# Varying an antibody Fv against an archaeal plasmid stabilization protein

The surface this antibody Fv covers is made of two helical stretches and a short loop, with neighbouring strand residues, and it mixes charged side chains with hydrophobic ones. It belongs to a plasmid stabilization system protein from Archaea, of which the sequence here may be a single domain.

Target: MTSFQVVVSESVRSLLADVDDKTERIIKDNLSKLESPYPGRGAGDKERLPVDGNEKYRLHIGRTWTAFYEIEDDENLVRVLEVLPIDEAHKRYGF

Starting Fv: VH: QVQLVQSGAEVKKPGSSVKVSCKASGYTFTSYNIEWVRQAPGQGLEWMGIIIPRFDFTDYNQRFKGRVTITADESTSTAYMELSSLRSEDTAVYYCARMGLPNDFYLDLWGQGTLVTVSS VL: DIVMTQTPLSLSVTPGQPASISCRSSQSVLLGDDGNELHWYLQKPGQSPQLLIYEGSNRASGVPDRFSGSGSGTDFTLKISRVEAEDVGVYYCMQSLYMLLTFGQGTKLEIK

Folding the sequences together gives this model.
């Protein structure tokens, strides 16, 4: 079974530095799920985005946060581009 | 004292609307979510929807198919739930409740409840 | 929708005896590695629900230590080590993993 390496953007790093310890732990724990990054039958927390047809994905983190990520399959790498509150995610990605 | 105080009981006719208020005091209103839950007589608890005042965001249980509107007035620290096209099965006690800080997903404070009776 | 199933639906207990209530979810309510989004409420007769246990096992402020919660993922238990008359009411589990909150059917606790 191939495990992916998960890396985060500078914006995500900044968010993690700004939130309280419980929020940081919840986000980090959920981002580790992206070591298996493809959507599947499981809990349904990972989704392929319909935007522009590119290989973009989102991960739902609790009731408030959404992580947006890309998969570099050739590199076994996941890049987490943003972690946003649900309202900001909705405004930015139209869903 | 930290509390949620709801408006009083109402008796309504089928087809009308009801608007229940929920006034918060003793805490920063915009830092917490307000959720609405109802309980028909002798029945369990049913979630109706949420308002996140900080983000001006609402979401609803699809069971109500657009009959519910949740709003908030930050200047008075008051949330409102309006249920339209009332039916007899909407007879219930309606609660507002506070969801904790953004990552504390439990209802830690409840209003006293508002009985809404729908009868012809 | 995540379905929450409580057992038993009713229980009658002699004061001083233990009580145990089970809550099972139709899918895991685990948020991250160890964050169970499963909470217990007590609704005493004529009152609003009040929080007892949050995140599977943490007692809310003011809740006596005779109340305890355990479990993870899909199977959770609320225990009362010694039931007292003030414990009468309906106990609900609730999950908050996703936006739609769902409650168990409730367990009515009575003193016999």
């Amino acid at each position: 079974m191939t495990s992916f390496q998960v890396v985060v953007s500078e914006s995500v790093r900044s968010l993690l530095a700004d939130v309280d310890d419980k929020t940081e732990r919840i986000i980090k724990d959920n981002l580790s799920k992206l070591e298996s990054p493809y959507p599947g039958r499981g809990a349904g927390d990972k989704e392929r985005l319909p935007v522009d047809g590119n290989e973009k994905y989102r991960l739902h983190i609790g009731r408030t946060w959404t992580a947006f990520y890309e998969i570099e399959d050739d590199e076994n790498l996941v890049r987490v581009l943003e972690v946003l509150p649900i309202d900001e995610a909705h405004k930015r990605y139209g869903f | 004292q930290v509390q949620l105080v709801q408006s009083g009981a109402e008796v309504k006719k089928p087809g009308s609307s009801v608007k229940v208020s929920c006034k918060a005091s003793g805490y920063t209103f915009t830092s917490y979510n307000i959720e609405w839950v109802r309980q028909a007589p002798g029945q369990g608890l049913e979630w109706m929807g949420i308002i996140i005042p900080r983000f001006d965001f609402t979401d609803y249980n699809q069971r109500f198919k657009g009959r519910v509107t949740i709003t908030a007035d930050e200047s008075t620290s008051t949330a409102y739930m309006e249920l339209s096209s009332l039916r007899s099965e909407d007879t219930a006690v309606y609660y507002c409740a506070r969801m904790g800080l953004p990552n504390d997903f439990y209802l830690d404070l409840w209003g006293q409840g508002t009985l809404v009776t729908v009868s012809s | 929708d995540i379905v929450m199933t409580q057992t038993p639906l009713s229980l009658s207990v002699t004061p001083g005896q233990p009580a145990s209530i089970s809550c099972r979810s139709s899918q895991s309510v685990l948020l991250g590695d160890d964050g169970n989004e499963l909470h217990w409420y007590l609704q005493k007769p004529g009152q609003s629900p009040q929080l007892l246990i949050y995140e599977g096992s943490n007692r809310a402020s003011g809740v006596p230590d005779r109340f305890s919660g355990s479990g993870s993922g899909t199977d959770f238990t609320l225990k009362i080590s010694r039931v007292e008359a003030e414990d009468v009411g309906v106990y609900y589990c609730m999950q908050s993993l996703y936006m739609l909150l769902t409650f168990g059917q409730g367990t009515k606790l009575e003193i016999k």

All structures and binding changes come from computational prediction, with nothing measured at the bench. Numbering is sequential along each chain. Each design is built on and compared with the parent sequence, meaning the best so far. The starting Fv has no reliably predicted position on the target.

## Design 1

Heavy-chain Asp104→Phe in CDR-H3, with light-chain Gln27→Tyr in CDR-L1, gives a poorer predicted binder. Both edits replace polar side chains with aromatic rings, and one removes a negative charge. Neither Fv is placed reliably, so contacts cannot explain the result.

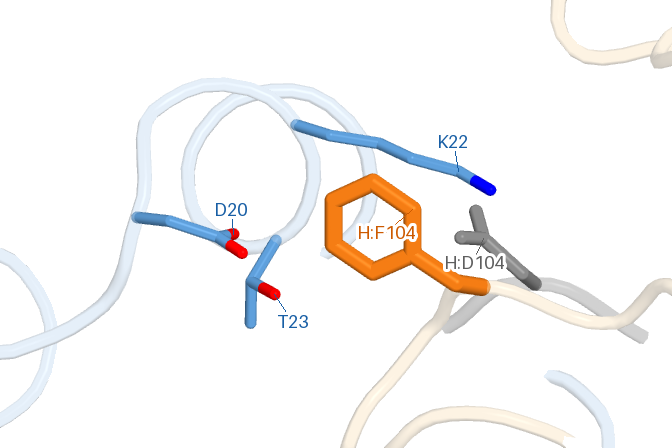
Heavy-chain Asp104→Phe, with the old side chain in gray, the new one in orange, and target Asp20, Lys22 and Thr23 in blue. These views use one predicted model apiece and draw its polar contacts as dashes; the text goes by what most predictions agree on, which may be fewer bonds.

## Design 2

Heavy-chain Asn103→Leu in CDR-H3 and light-chain Asp34→Gly in CDR-L1 are together predicted to weaken binding. An amide and a carboxylate disappear, but the docking stays uncertain and neither loss can be singled out.

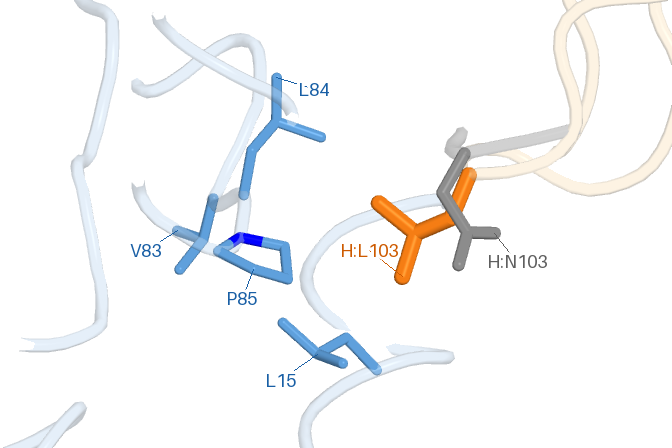
Heavy-chain Asn103→Leu with target Leu15, Val83, Leu84 and Pro85, the parent overlaid on the new pose.

## Design 3

With light-chain Leu31→Asn in CDR-L1, the modelled interface deteriorates. Asparagine is close to leucine in size but polar, so hydrophobic character may matter here, although there are no dependable contacts to check that against.

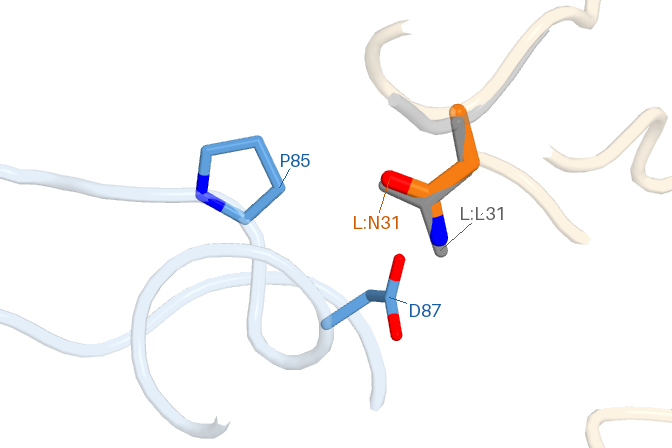
Light-chain Leu31→Asn with target Pro85 and Asp87, the parent overlaid on the new pose.

## Design 4

Light-chain Leu101→Tyr in CDR-L3 is predicted to destabilize the complex. A branched aliphatic side chain becomes a larger ring with a hydroxyl, and the binding geometry remains unresolved.

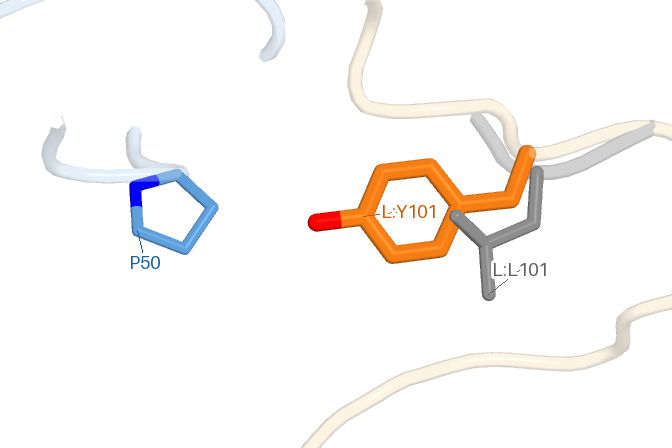
Light-chain Leu101→Tyr with target Pro50, the parent superimposed on the new pose.

## Design 5

Light-chain Met99→Gly in CDR-L3 makes a poorer predicted binder. Glycine removes the side chain and loosens the backbone. Either could be costly, but the model is too uncertain to distinguish them.

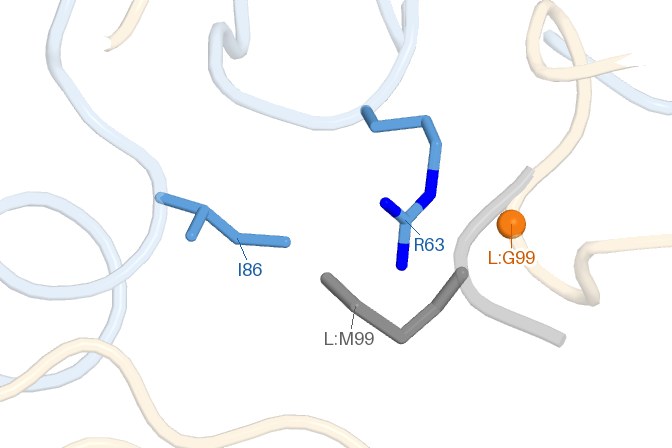
Light-chain Met99→Gly with target Arg63 and Ile86.

## Design 6

Heavy-chain Asn103→Gln and Phe105→Tyr, both in CDR-H3, are predicted to weaken binding. These conservative edits add only a methylene and a hydroxyl, respectively. Without a trustworthy placement, the cause stays open.

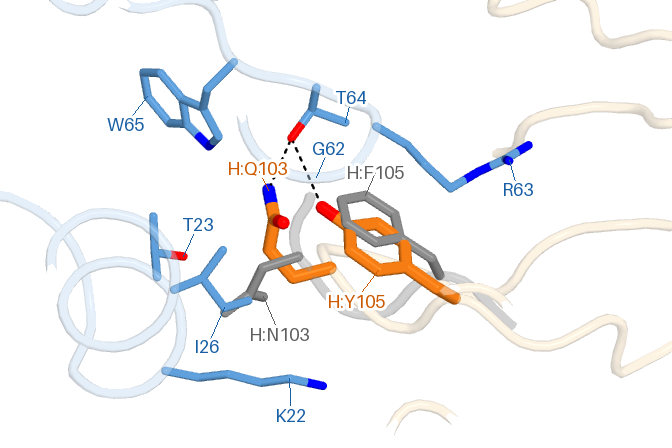
Heavy-chain Asn103→Gln and Phe105→Tyr with target Lys22, Thr23, Ile26 and Gly62 through Trp65.

## Design 7

After light-chain Leu101→Gln, the modelled interface deteriorates, again with no settled orientation. Tyrosine and glutamine both fall short of leucine, which suggests that this CDR-L3 position prefers an aliphatic side chain.

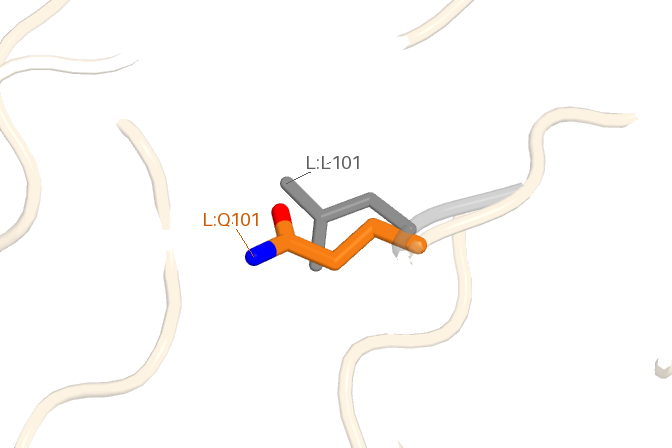
Light-chain Leu101→Gln, the parent overlaid on the new pose, with no target residue near enough to draw.

## Design 8

Light-chain Gln27→Met in CDR-L1 and Met99→Lys in CDR-L3 are predicted to destabilize the complex. Contacts remain unreliable. The result fits a preference for methionine at light-chain position 99, as in design 5, though the other edit may contribute.

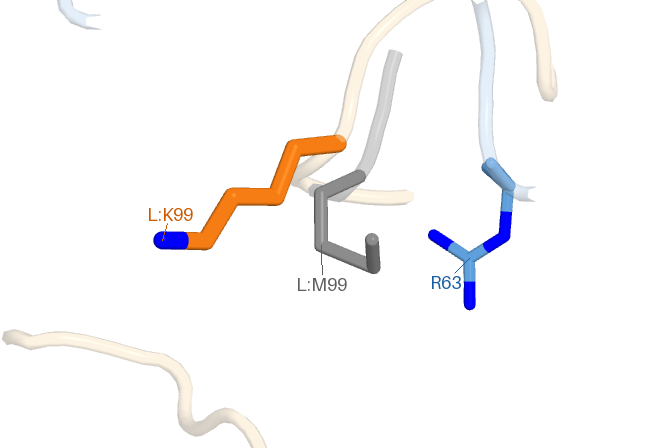
Light-chain Met99→Lys with target Arg63, the parent superimposed on the new pose.

## Design 9

Light-chain Gly32→Gln in CDR-L1 yields a poorer predicted binder. Glycine allows backbone shapes that other residues resist, and the loop may need one, but the uncertain docking cannot confirm this.

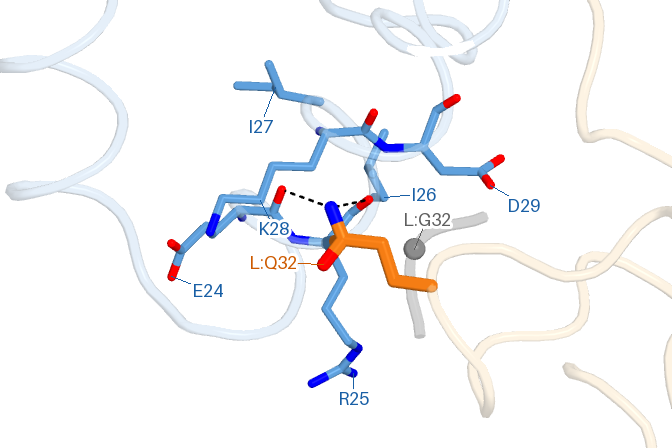
Light-chain Gly32→Gln with target Glu24 through Asp29, the parent overlaid on the new pose.

## Design 10

Light-chain Leu31→Val is predicted to weaken binding, and the Fv still lacks a convincing placement. Valine is hydrophobic but shorter and branched nearer the backbone. Taken with design 3, this suggests that leucine's shape matters as well as its nonpolar character.

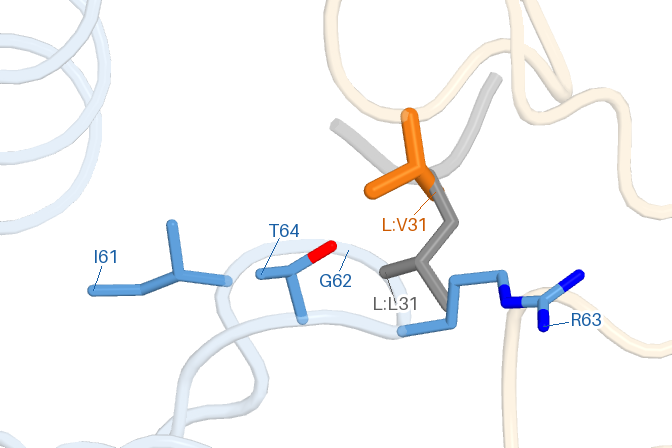
Light-chain Leu31→Val with target Ile61 through Thr64, the parent superimposed on the new pose.

## Design 11

With light-chain Gly32→Lys in CDR-L1 and Glu55→Gln in CDR-L2, the modelled interface deteriorates. Both edits make the Fv more positive, and the glycine is lost again. No reliable contacts show which matters.

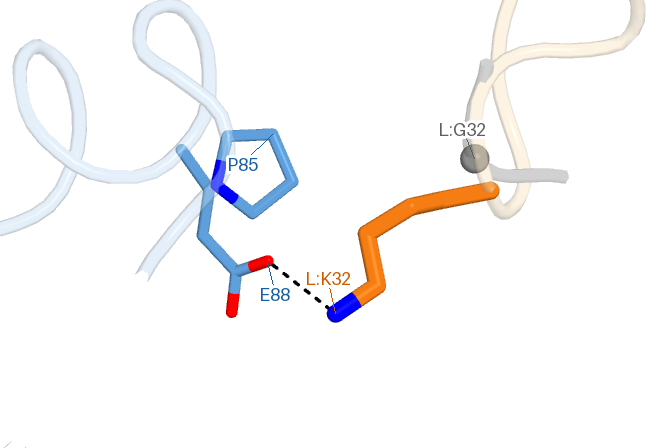
Light-chain Gly32→Lys with target Pro85 and Glu88, the parent overlaid on the new pose.

## Design 12

Light-chain Asp34→Val in CDR-L1 and Tyr98→Gln in CDR-L3 give a poorer predicted binder. A charge and an aromatic ring are removed together, and the geometry is too doubtful to interpret. The starting Fv remains the parent sequence.

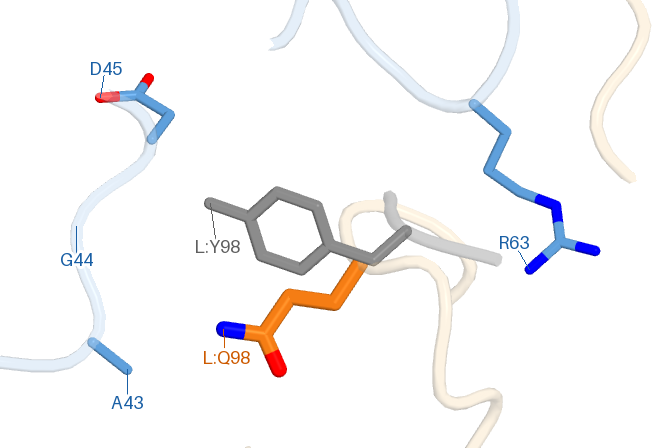
Light-chain Tyr98→Gln with target Ala43, Gly44, Asp45 and Arg63.

## Design 13

Heavy-chain Pro102→Leu in CDR-H3 is predicted to strengthen binding greatly. The Fv now takes a well-defined position, with the leucine lying against target Trp65 and hydrogen bonding to it through the backbone.

Proline restricts backbone shape and has no amide hydrogen to donate. Replacing it plausibly lets the loop settle against the target strand, while leucine supplies a nonpolar surface for the tryptophan. This design becomes the parent sequence.

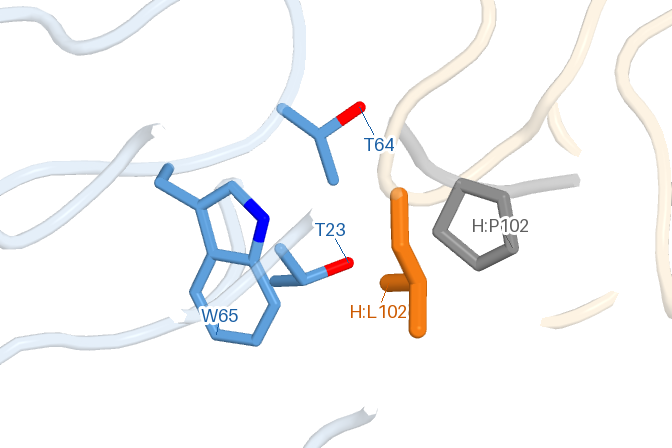
Heavy-chain Pro102→Leu with target Thr23, Thr64 and Trp65.

## Design 14

Heavy-chain Met99→Lys in CDR-H3 is predicted to destabilize the complex severely. In the parent sequence, the methionine rests against target Arg63. With lysine, the Fv can no longer be placed reliably.

Both side chains are long and flexible, so charge is the likely problem: lysine would bring a positive group alongside the positive arginine. Methionine stays.

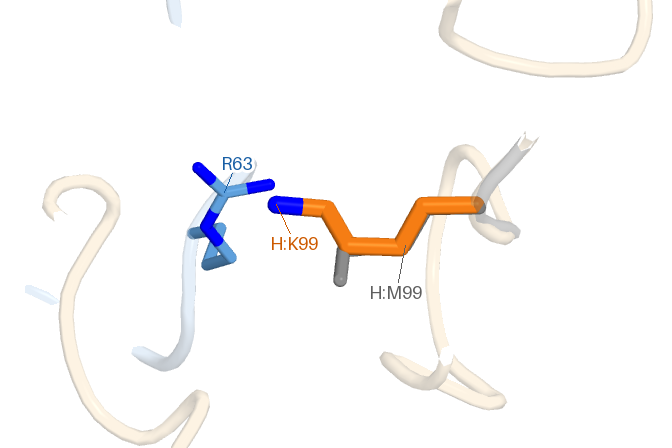
Heavy-chain Met99→Lys with target Arg63, the variant overlaid on the parent's pose.

## Design 15

Heavy-chain Asn103→Leu in CDR-H3, with light-chain Tyr98→His in CDR-L3, produces a poorer predicted binder. The asparagine hydrogen bonds to target Asp20 and Thr23 and leans on Lys22. Leucine touches target Lys22, Thr23 and Ile26, but its side chain cannot make those bonds. The histidine keeps the tyrosine's backbone hydrogen bond to target Arg63.

Elsewhere, heavy-chain Asp104 stops packing against target Lys22, and target Asn30 loses both its contact with light-chain Leu31 and its backbone hydrogen bond with light-chain Gly32. The asparagine's bonds may help seat the Fv on this helix, though the paired edits prevent firm attribution. Neither is kept.

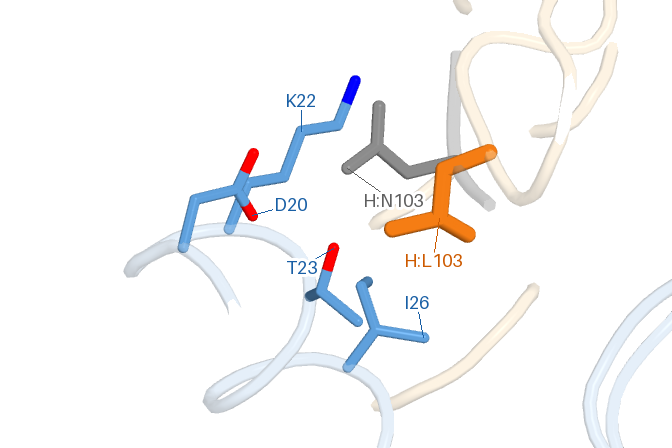
Heavy-chain Asn103→Leu with target Asp20, Lys22, Thr23 and Ile26.

## Design 16

With heavy-chain Gly100→Tyr in CDR-H3 and light-chain Gly35→Asp in CDR-L1, the modelled interface improves. Neither glycine has a persistent target contact. The tyrosine only grazes target Asp20, while the aspartate forms a salt bridge with target Arg25, despite lying near the similarly charged target Asp29.

The salt bridge is an appealing explanation, but replacing either glycine could also stiffen its loop, and neither edit is tested alone. Both enter the parent sequence.

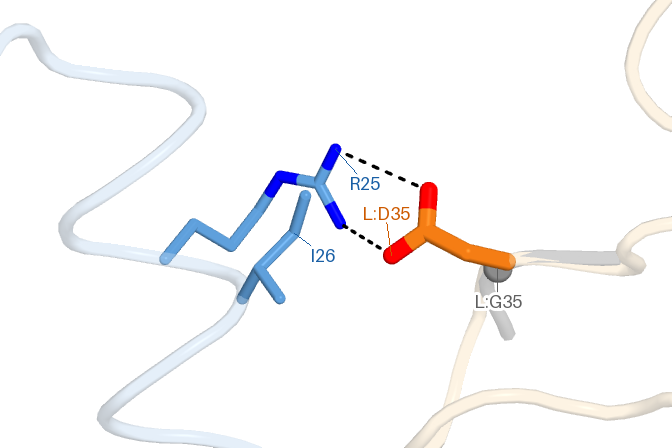
Light-chain Gly35→Asp with target Arg25 and Ile26.

## Design 17

Heavy-chain Phe55→Asn in CDR-H2 gives a better predicted binder. Phenylalanine sits against target Pro85 and Asp87. Asparagine gives up the proline contact but stays against the aspartate and hydrogen bonds to it.

Heavy-chain Ile52 and Phe57 now also meet target Asp87, and heavy-chain Arg54 gains a salt bridge with it. A small amide probably suits the carboxylate better than a phenyl ring does, and may leave room for its neighbours to approach. The edit is kept.

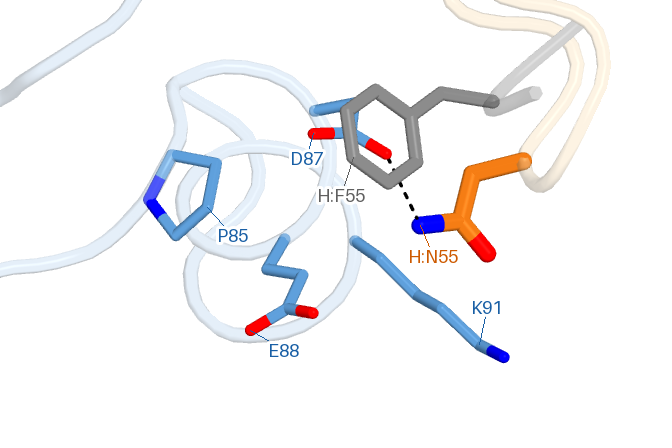
Heavy-chain Phe55→Asn with target Pro85, Asp87, Glu88 and Lys91.

## The final sequence

Design 17 is the best overall, a far better predicted binder than the start, with a confidently modelled interface. It carries heavy-chain Phe55→Asn, Gly100→Tyr and Pro102→Leu, plus light-chain Gly35→Asp.

Final Fv: VH: QVQLVQSGAEVKKPGSSVKVSCKASGYTFTSYNIEWVRQAPGQGLEWMGIIIPRNDFTDYNQRFKGRVTITADESTSTAYMELSSLRSEDTAVYYCARMYLLNDFYLDLWGQGTLVTVSS VL: DIVMTQTPLSLSVTPGQPASISCRSSQSVLLGDDDNELHWYLQKPGQSPQLLIYEGSNRASGVPDRFSGSGSGTDFTLKISRVEAEDVGVYYCMQSLYMLLTFGQGTKLEIK

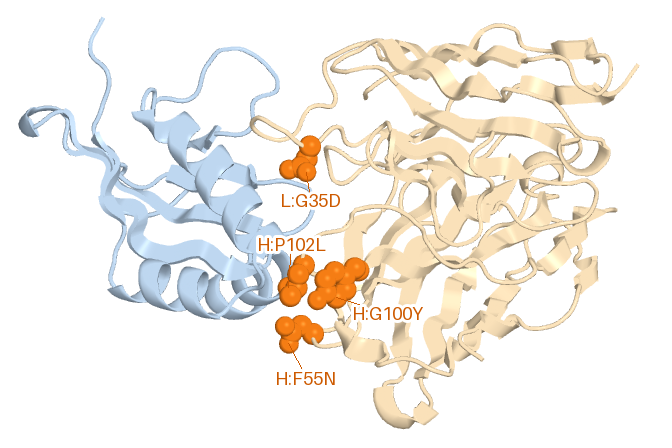
The final complex, with the target pale blue, the Fv pale orange, and side chains that differ from the start as orange spheres.

## What this target wants from a binder

Along target Gly62 to Trp65, the predictions favor backbone hydrogen bonds backed by nonpolar packing. Heavy-chain Leu101 and Leu102 bond to target Thr64 and Trp65, respectively. Target Arg63 is surrounded by heavy-chain Met99 and Phe105 and light-chain Met99 and Leu101, with heavy-chain Glu35 supplying the opposite charge.

Around the helix bearing target Lys22 and Arg25, they favor acidic and polar partners. Heavy-chain Asp104 and light-chain Glu55 pair with the lysine, and light-chain Asp34 and Asp35 with the arginine, although nearby target Asp29 may limit further negative charge. Heavy-chain Asn103 bonds to target Asp20 and Thr23, while light-chain Leu31 and Gly32 engage target Asn30.

At target Asp87 and Glu88, they favor a small hydrogen-bonding side chain at heavy-chain position 55, beside the positive heavy-chain Arg54.

The predictions argue most strongly against proline at heavy-chain position 102 and lysine at heavy-chain position 99. They also disfavor the tested replacements of light-chain Leu31, Gly32, Met99 and Leu101, though that evidence comes from uncertainly placed designs and deserves less weight.